# An antibody against a Listeria helix-turn-helix protein

An asparagine sits in a short loop between two helices, with a tyrosine on one side and a lysine, a valine and a leucine on the other. This is the site our antibody Fv faces on its target, a helix-turn-helix domain-containing protein from Listeria. All structures and outcomes here are computed by comparing modelled interfaces, and none is measured.

Target: MTKRKIDIKLNELLYKKNMSLTKLSVLTGIEIARLSELANNKKKSIYLEHICKIAEVLEIEDIQDFFQLERDEQLNYKEKKKQNYDDK

Starting design: VH: QVQLQQPGAELVKPGASVKMSCKASGYTFTNSFMTWVKQRPGQGLEWIGDIVPKRGITNYNEKFKSKATLTVDTSSSTAYMQLRSLTSEDSAVYYCARDFDFSSSSSSNSSYWGQGTSVTVSS VL: DIVLTQSPVSLAVSLGQRATISCRASESVLDNGNNYLYWYQQKPGQAPKLLIYRASNLASGIPARFSGSGSRTDFTLTIHPVEADDVATYYCQQERGLISTFGGGTKLEIK

The predicted pose of the binder on its target:
């Protein structure tokens, strides 16, 4: 089974929009510490209402602008190596 | 093409108020901050404040908080600034400028400025 | 409010030479890895024109002889080579947070 991880693309969005975290914090009402955690993938959980508020401010219509589903190459390497050993 | 149209001149008396317009075209008005800037003759630029048309949120330089009021009419894509209790210190050119567009495009961002409204306060 | 101090107040530079304009901020304009500092050119009777955004990025349509550098509190606009069309006043601006401010301006002349 191929392992996945989610990368949050908030930093890329802020860069493209020329938007600071400080300004986004005021516009959304979300504390800057929470936005920083979200932007830097510090937590394994997110509040959906935060994503909605950010999307409203940044005029984002596509959830793919926030998230990218990726393969976790380190975990996938470990699992593939284990599976190959067991198959032999 | 992005354009910001401002009236060219206003002649007003001391103590009066003036409300000037900034009509936007060529972009989605609600996707950008609108910024207002003051420049006295031969002087530098002063940031007055900005307004988020979509949310109606205003931010003011403390110096201008009792002087200026920023509003928008989204149906006409027009931003307004009202200056109250005019004195000779308010004689200046007032610019509106579009901040960066919040919409999804990755096209190059630039600052777009009106040509300014020259306010002259004289008796 | 973040105070921006520009130096020099004016300078005269020969055609083809380098002009260097400094902008110093009273506190860092860095926010989440980006410096929210901008450079504008203004000629008499005209609106300001954006040259550089986020300290070092060249705005659309601006020639490569303009460049910006610096971080946090110390920033530089460089014009090289200086051309006759560059006679103007140059301003820095910061937008790190809710309240933006401008520098006092630097007048460039050709000697």
């Amino acid at each position: 089974m191929t392992k996945r991880k989610i990368d949050i693309k908030l930093n890329e969005l802020l860069y493209k929009k020329n938007m600071s975290l400080t300004k986004l914090s005021v516009l959304t009402g979300i504390e800057i510490a929470r936005l920083s955690e979200l932007a830097n993938n510090k937590k394994k959980s997110i509040y959906l209402e935060h994503i909605c508020k950010i999307a409203e401010v940044l005029e984002i219509e596509d959830i793919q602008d926030f998230f990218q589903l990726e393969r976790d190459e380190q975990l996938n390497y470990k699992e593939k190596k284990k599976q190959n050993y067991d198959d032999k | 093409q992005v354009q910001l149209q401002q009236p060219g001149a206003e002649l007003v008396k001391p103590g009066a108020s003036v409300k000037m317009s900034c009509k936007a075209s060529g972009y989605t008005f609600t996707n950008s901050f609108m910024t207002w800037v003051k420049q006295r003759p031969g002087q530098g630029l002063e940031w007055i404040g900005d307004i988020v048309p979509k949310r109606g949120i205003t931010n003011y330089n403390e110096k201008f908080k009792s002087k200026a009021t920023l509003t928008v009419d989204t149906s006409s894509s027009t931003a307004y600034m009202q200056l109250r209790s005019l004195t000779s210190e308010d004689s200046a050119v007032y610019y509106c400028a579009r901040d960066f567009d919040f919409s999804s495009s990755s096209s190059s961002n630039s600052s777009y400025w009106g040509q300014g409204t020259s306010v002259t306060v004289s008796s | 409010d973040i105070v921006l101090t520009q130096s020099p107040v004016s300078l005269a530079v020969s055609l083809g030479q380098r002009a260097t304009i400094s902008c110093r901020a009273s506190e860092s304009v860095l926010d989440n890895g980006n410096n929210y500092l901008y450079w504008y050119q203004q000629k008499p009777g005209q609106a300001p024109k954006l040259l550089i955004y986020r300290a070092s990025n060249l705005a659309s349509g601006i020639p490569a002889r303009f460049s910006g550098s610096g971080s946090r509190t110390d920033f530089t606009l460089t014009i090289h080579p200086v051309e006759a069309d560059d006679v103007a006043t140059y301003y820095c601006q910061q937008e790190r947070g809710l309240i933006s401010t401008f520098g006092g301006g630097t007048k460039l002349e050709i000697k």

Numbering runs sequentially along each chain. Every step edits the running best, which begins as the starting design, and edits are kept only if the step ranks higher.

## The flanks of the site

What happens if heavy-chain Phe102 to Arg is paired with light-chain Leu98 to Thr? The old side chains rest on the target's Met19 and Val26, respectively. Predicted binding is about unchanged. The antibody resettles, with Arg102 hydrogen-bonding to the target's Lys17 and Thr98 meeting its Lys23 and Val26. Heavy-chain Asp50 gains a salt bridge to Lys23, but Arg102 brings a like charge near that lysine, so gains and costs may cancel.

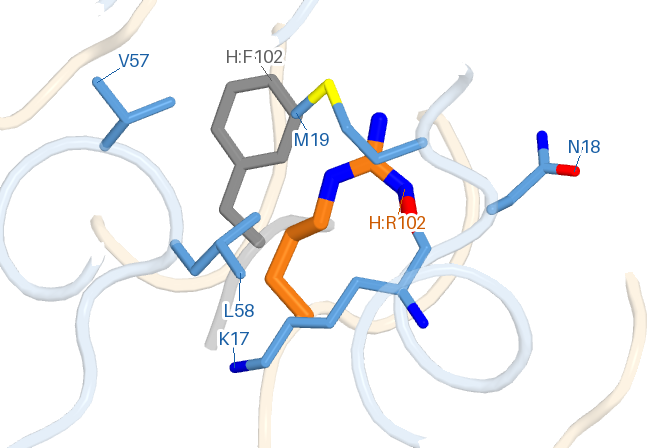
Heavy-chain Phe102 to Arg near the target's Lys17, Asn18 and Met19, with the old side chain gray, the new one orange and target residues blue. Dashes in these pictures mark polar contacts in a single prediction; the text counts only contacts that most of the models share.

How about light-chain Asp31 to Lys with light-chain Asn32 to Ile? Asp31 hydrogen-bonds to the target's Thr22 and Leu21 backbone, while Asn32 bonds to its Asn11 and touches Leu21. Predicted affinity falls sharply. No reliable pose emerges, so the new contacts are unknown. Plausibly, neither replacement can accept the hydrogen bonds the original side chains could.

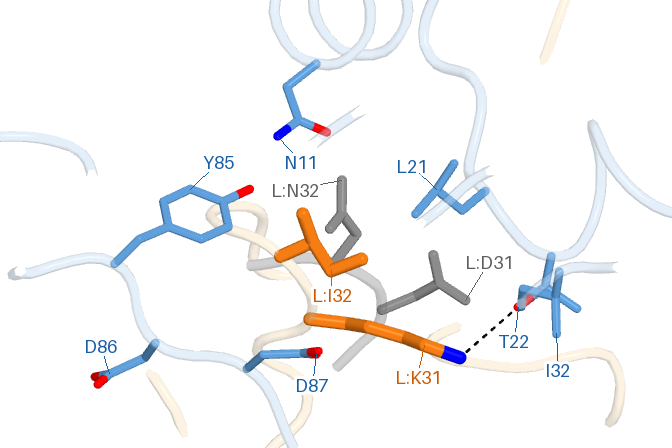
Light-chain Asp31 to Lys and Asn32 to Ile beside the target's Asn11, Leu21 and Thr22.

What follows from heavy-chain Lys54 to Ile and light-chain Asn35 to Ser? Lys54 grazes the target's Glu56, and Asn35 has no lasting contact. The pair is predicted to improve binding and becomes the running best. Ile54 only brushes the target's Leu27, and Ser35 has no steady partner. A nonpolar neighbour may suit that leucine, but these contacts hardly explain the gain.

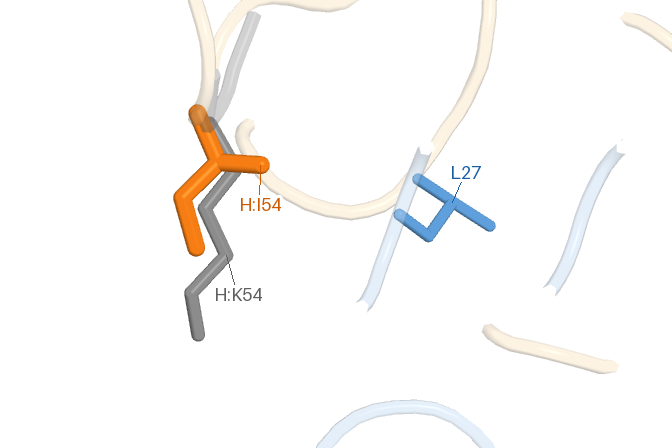
Heavy-chain Lys54 to Ile near the target's Leu27, with the old binder laid onto the new pose.

## Around the target's Lys17 and Asn18

What do two new charges do, heavy-chain Ser104 to Asp and light-chain Tyr38 to Arg? In the running best, Ser104 skims the target's Glu59 and Tyr38 its Asn18. The design ranks about level. Asp104 just reaches the target's Lys17, and Arg38 stays at the fringe of Asn18. Neither forms a salt bridge, which may be why little changes.

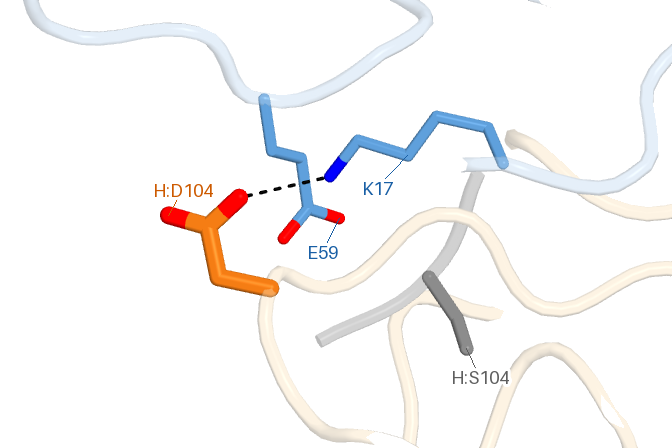
Heavy-chain Ser104 to Asp near the target's Lys17 and Glu59, with the old binder laid onto the new pose.

And heavy-chain Asp101 to Thr with light-chain Asn34 to Leu? Asp101 lightly touches the target's Lys17, Asn18 and Met19, and Asn34 grazes its Tyr15. Predicted binding is much stronger, and both edits join the running best. Leu34 now lies against Tyr15, a natural partner for a nonpolar side chain. Thr101 keeps the light contacts and may spare the cost of partly burying a charge. Either edit, or both, could be responsible.

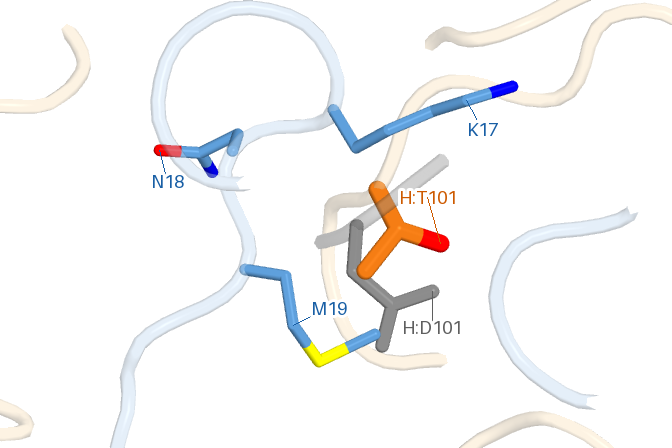
Heavy-chain Asp101 to Thr beside the target's Lys17, Asn18 and Met19.

## The helix face from Lys23 to Leu27

How does heavy-chain Phe33 to Trp fare alongside light-chain Tyr53 to Phe? Phe33 covers the target's Lys23, Val26 and Leu27, while Tyr53, in the framework, brushes its Asn18. This step comes out behind in the prediction. Trp33 loses Leu27, heavy-chain Val52 loses Val26, and Phe53 still only skims Asn18. The larger ring may crowd its neighbours, though the missing hydroxyl at light-chain 53 could also matter.

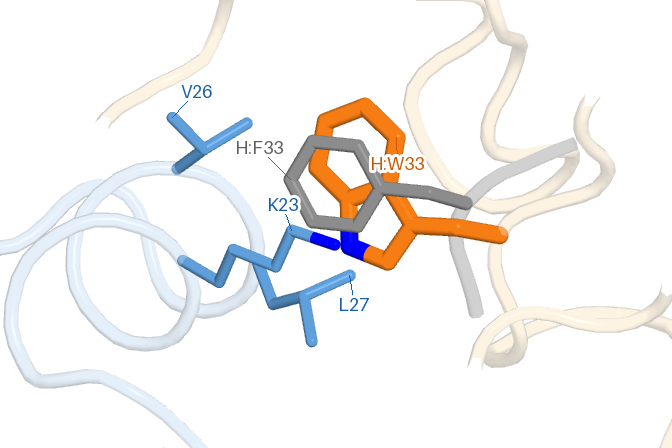
Heavy-chain Phe33 to Trp against the target's Lys23, Val26 and Leu27.

What if the same residues, with the same contacts, change instead by heavy-chain Phe33 to Gly and light-chain Tyr53 to Arg? The pair is predicted to impair binding severely. Gly33 holds nothing, Arg53 grazes the target's Asp86, and the antibody moves, losing heavy-chain hydrogen bonds to the target's Val26, Glu56 and Glu59. Stripping the cover from a nonpolar patch is a likely cost, although the arginine may contribute.

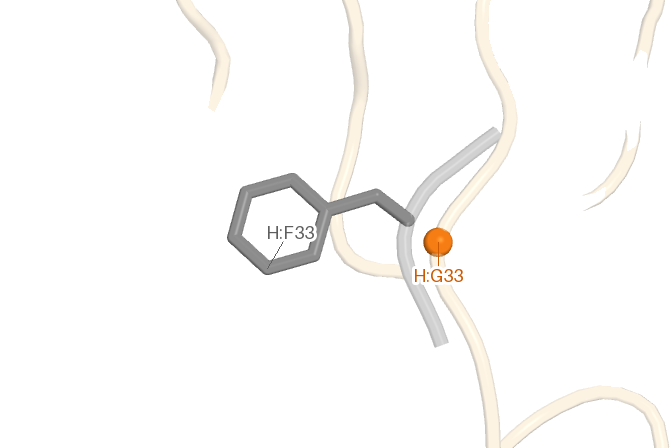
Heavy-chain Phe33 to Gly, with the old binder laid onto the new pose and no target residue close enough to draw.

## The first light-chain loop

Consider heavy-chain Ser104 to Asn with light-chain Gly33 to Pro: which way does it go? Ser104 skims the target's Lys17 and Glu59, and Gly33 has no regular contact. The design ranks lower. Asn104 gains hydrogen bonds to Lys17 and the Glu59 backbone, yet light-chain Asn32 loses its bond to the target's Asn11. Proline restricts the backbone and may reshape the light-chain loop enough to outweigh the new bonds.

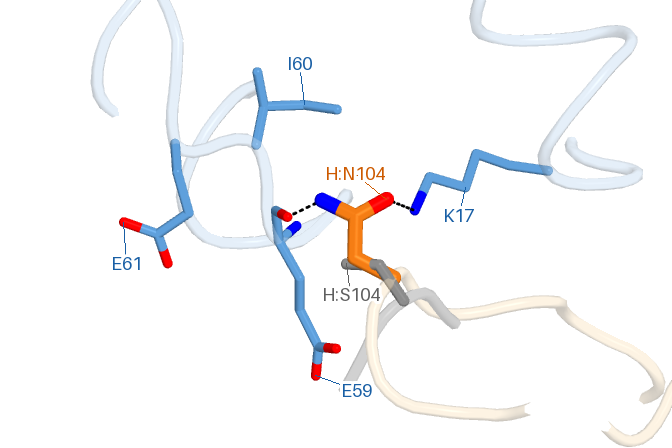
Heavy-chain Ser104 to Asn near the target's Lys17 and Glu59.

What does light-chain Leu30 to Asn do alone, given that Leu30 makes no sustained contact with the target? Predicted affinity drops steeply. Asn30 makes none either, and light-chain Asn57 even gains a hydrogen bond to the target's Tyr15. The contacts do not explain the loss. Perhaps the leucine supports its loop from within.

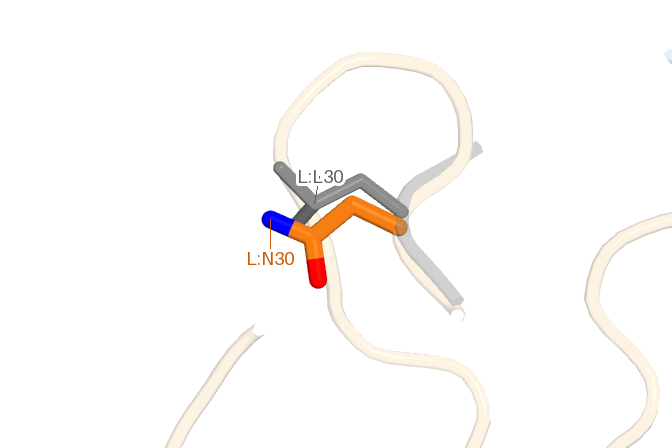
Light-chain Leu30 to Asn, with no target residue close enough to draw.

How does heavy-chain Ser104 to Asp behave with light-chain Asp31 to Tyr? Ser104 still skims the target's Lys17 and Glu59, and Asp31 bonds to its Thr22 and Leu21 backbone. Predicted binding is far weaker. Asp104 finds no partner. Tyr31 touches the target's Ser20 and bonds to Thr22, but the backbone bond disappears, and light-chain Asn32 loses both Asn11 and Leu21. Since Asp104 appeared earlier in a neutral pair, the bulky tyrosine is the likelier cause.

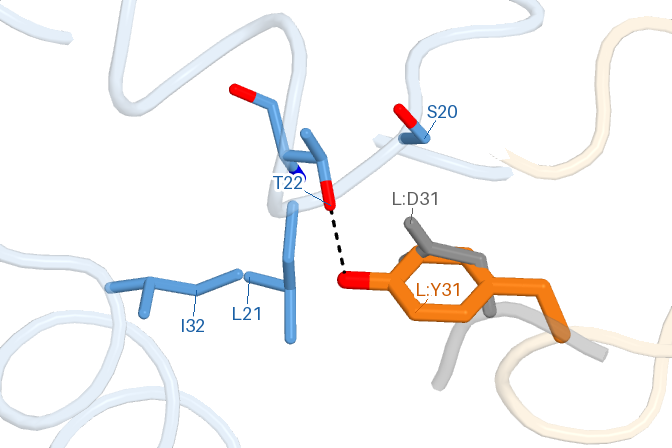
Light-chain Asp31 to Tyr beside the target's Ser20, Leu21 and Thr22.

What about light-chain Leu34 to Ser with light-chain Arg54 to Pro? Both old residues lean on the target's Tyr15, and Arg54 also hydrogen-bonds to that backbone and to the target's Asn18. These edits are predicted to impair binding. Ser34 loses touch, while Pro54 meets Asn18 but has no hydrogen to donate. Together they give up their hold on Tyr15, which probably accounts for the loss.

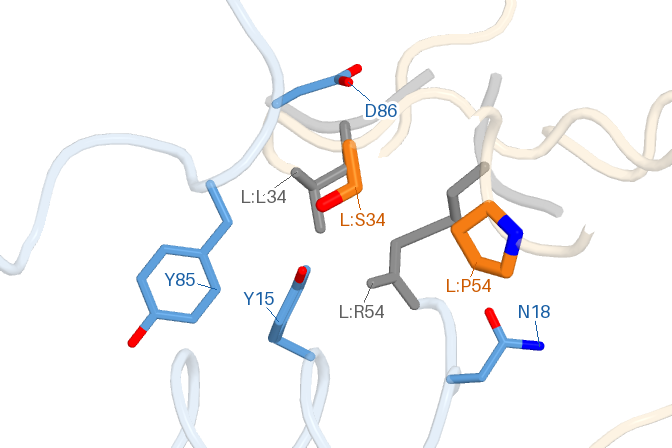
Light-chain Arg54 to Pro and Leu34 to Ser near the target's Tyr15 and Asn18.

## The target's loop from Asn18 to Ser20

Where do heavy-chain Ile57 to Phe and light-chain Tyr36 to Leu lead? Ile57 grazes the target's Val26, and Tyr36 rests on its Ser20. The pair comes out far behind in the prediction. Phe57 sits more firmly on Val26 and Leu36 keeps Ser20, but heavy-chain Phe100 and light-chain Tyr38 both lose hydrogen bonds to the target's Asn18. The added packing seems a poor trade for those bonds.

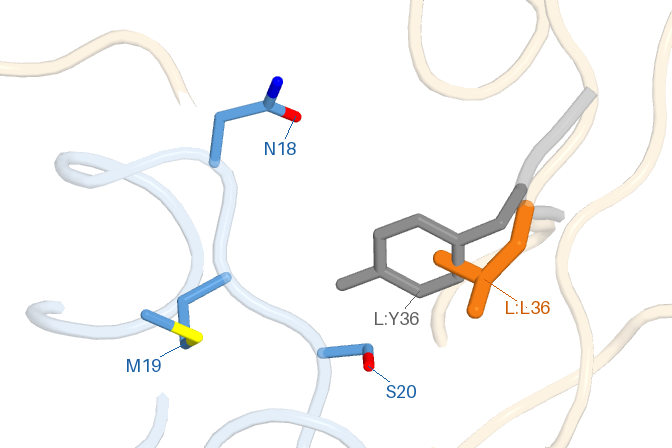
Light-chain Tyr36 to Leu beside the target's Asn18, Met19 and Ser20.

What happens with two larger rings, heavy-chain Phe100 to Trp and light-chain Tyr53 to Trp? Phe100 lies against the target's Asn18 and bonds to it through its own backbone, while Tyr53 just brushes it. Predicted affinity falls a long way. Both tryptophans contact Asn18, but the backbone bond is gone. The extra bulk may spoil the geometry around this small polar residue.

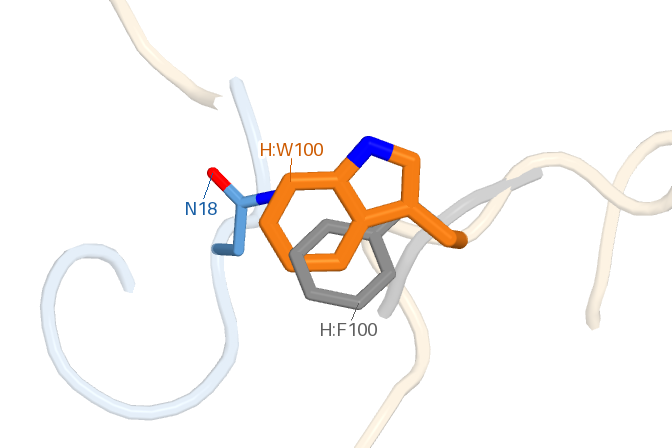
Heavy-chain Phe100 to Trp beside the target's Asn18.

## The heavy-chain side and the framework edge

What does heavy-chain Phe33 to Leu do by itself, replacing the ring over the target's Lys23, Val26 and Leu27? Predicted binding holds roughly steady. Leu33 keeps only Leu27, and heavy-chain Asn31 picks up the target's Val57. An aromatic ring therefore appears optional. Both leucine and phenylalanine reach Leu27, which tryptophan and glycine did not.

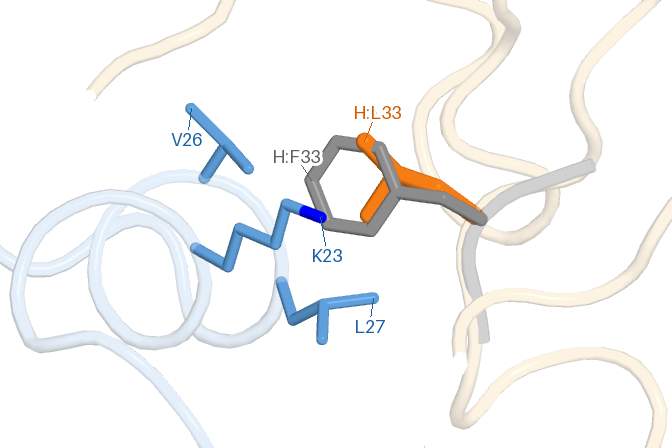
Heavy-chain Phe33 to Leu near the target's Lys23, Val26 and Leu27.

And heavy-chain Asp99 to Met, where the aspartate forms a salt bridge with the target's Lys23? The design ranks lower. Met99 makes no lasting contact. With only one edit in play, the natural inference is that the lysine favors an acidic partner here.

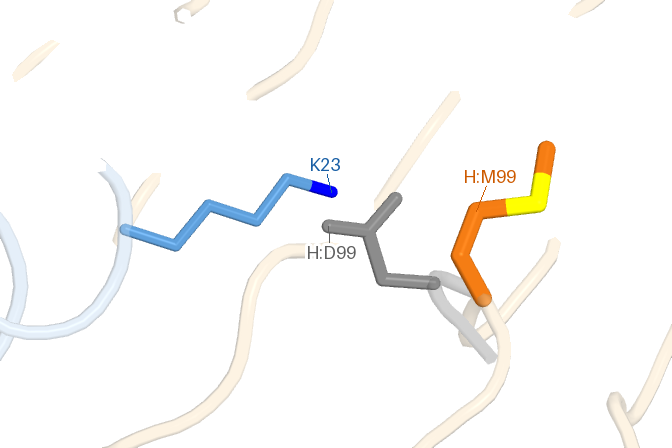
Heavy-chain Asp99 to Met near the target's Lys23.

What comes of heavy-chain Ser32 to Arg, where the serine only grazes the target's Leu27? Predicted affinity rises, and the edit enters the running best. Arg32 hydrogen-bonds to the backbone of the target's Val57, although heavy-chain Thr28 loses its bond to the target's Glu59. Arginine's length probably lets it reach a carbonyl at the helix end that serine cannot.

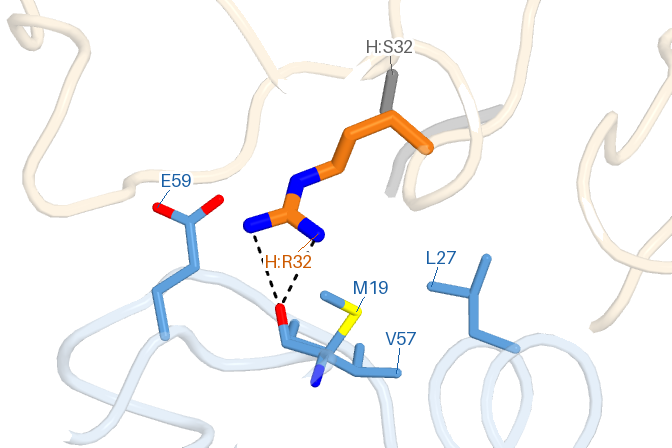
Heavy-chain Ser32 to Arg near the target's Leu27, Val57 and Glu59.

How do heavy-chain Thr28 to Asn and light-chain Tyr53 to Gln compare? Thr28 now just skims the target's Glu59, and Tyr53 rests against its Asn18. Predicted binding is much weaker. Asn28 has no partner, Gln53 bonds to Asn18, and heavy-chain Arg32 gains a salt bridge to Glu59. Meanwhile heavy-chain Val52, Thr101 and Phe102 lose, respectively, contact with the target's Val26, contact with its Met19 and a backbone bond to its Lys17. Those losses apparently outweigh the gains.

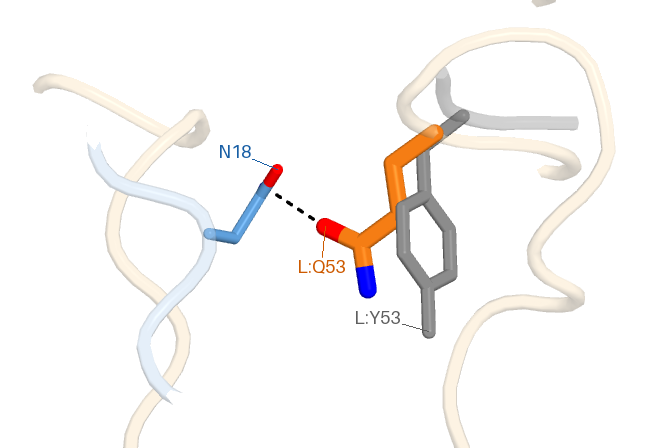
Light-chain Tyr53 to Gln beside the target's Asn18.

## What this target wants

The overall best carries heavy-chain Ser32 to Arg, Lys54 to Ile and Asp101 to Thr, plus light-chain Asn34 to Leu and Asn35 to Ser. Its modelled interface is confident, and its predicted binding is far stronger than the starting design's.

Final design: VH: QVQLQQPGAELVKPGASVKMSCKASGYTFTNRFMTWVKQRPGQGLEWIGDIVPIRGITNYNEKFKSKATLTVDTSSSTAYMQLRSLTSEDSAVYYCARDFTFSSSSSSNSSYWGQGTSVTVSS VL: DIVLTQSPVSLAVSLGQRATISCRASESVLDNGLSYLYWYQQKPGQAPKLLIYRASNLASGIPARFSGSGSRTDFTLTIHPVEADDVATYYCQQERGLISTFGGGTKLEIK

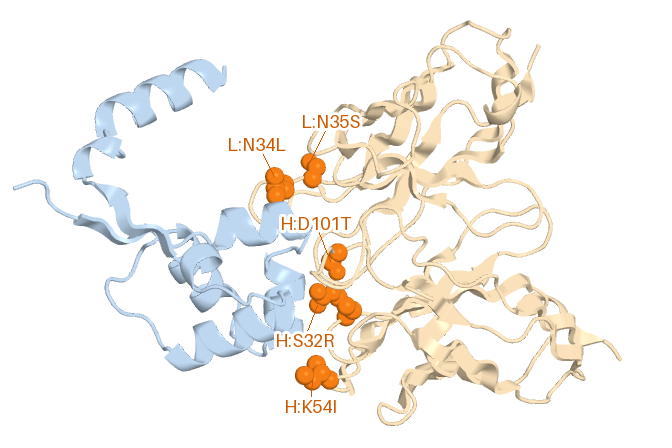
The whole final complex, with the target pale blue, the binder pale orange and the side chains that differ from the start as orange spheres.

The predictions favor keeping hydrogen bonds to the target's Asn18 from light-chain Tyr38 and Arg54 and the backbone of heavy-chain Phe100. They favor covering its Tyr15 with light-chain Leu34 and Arg54, and meeting its Asn11 and Thr22 with small polar side chains, light-chain Asn32 and Asp31. The target's Lys23 suits an acid at heavy-chain 99, its Leu27 a medium-sized nonpolar residue at heavy-chain 33, and its Val57 backbone a long donor at heavy-chain 32.

The predictions argue against tryptophans crowding Asn18, proline in the first light-chain loop, and replacing light-chain Tyr53, though each was tried only alongside another edit. They also argue against swapping light-chain Leu30 for asparagine, however idle it looks. Above all, they favor new contacts that leave the existing hydrogen bonds around the target's central loop intact.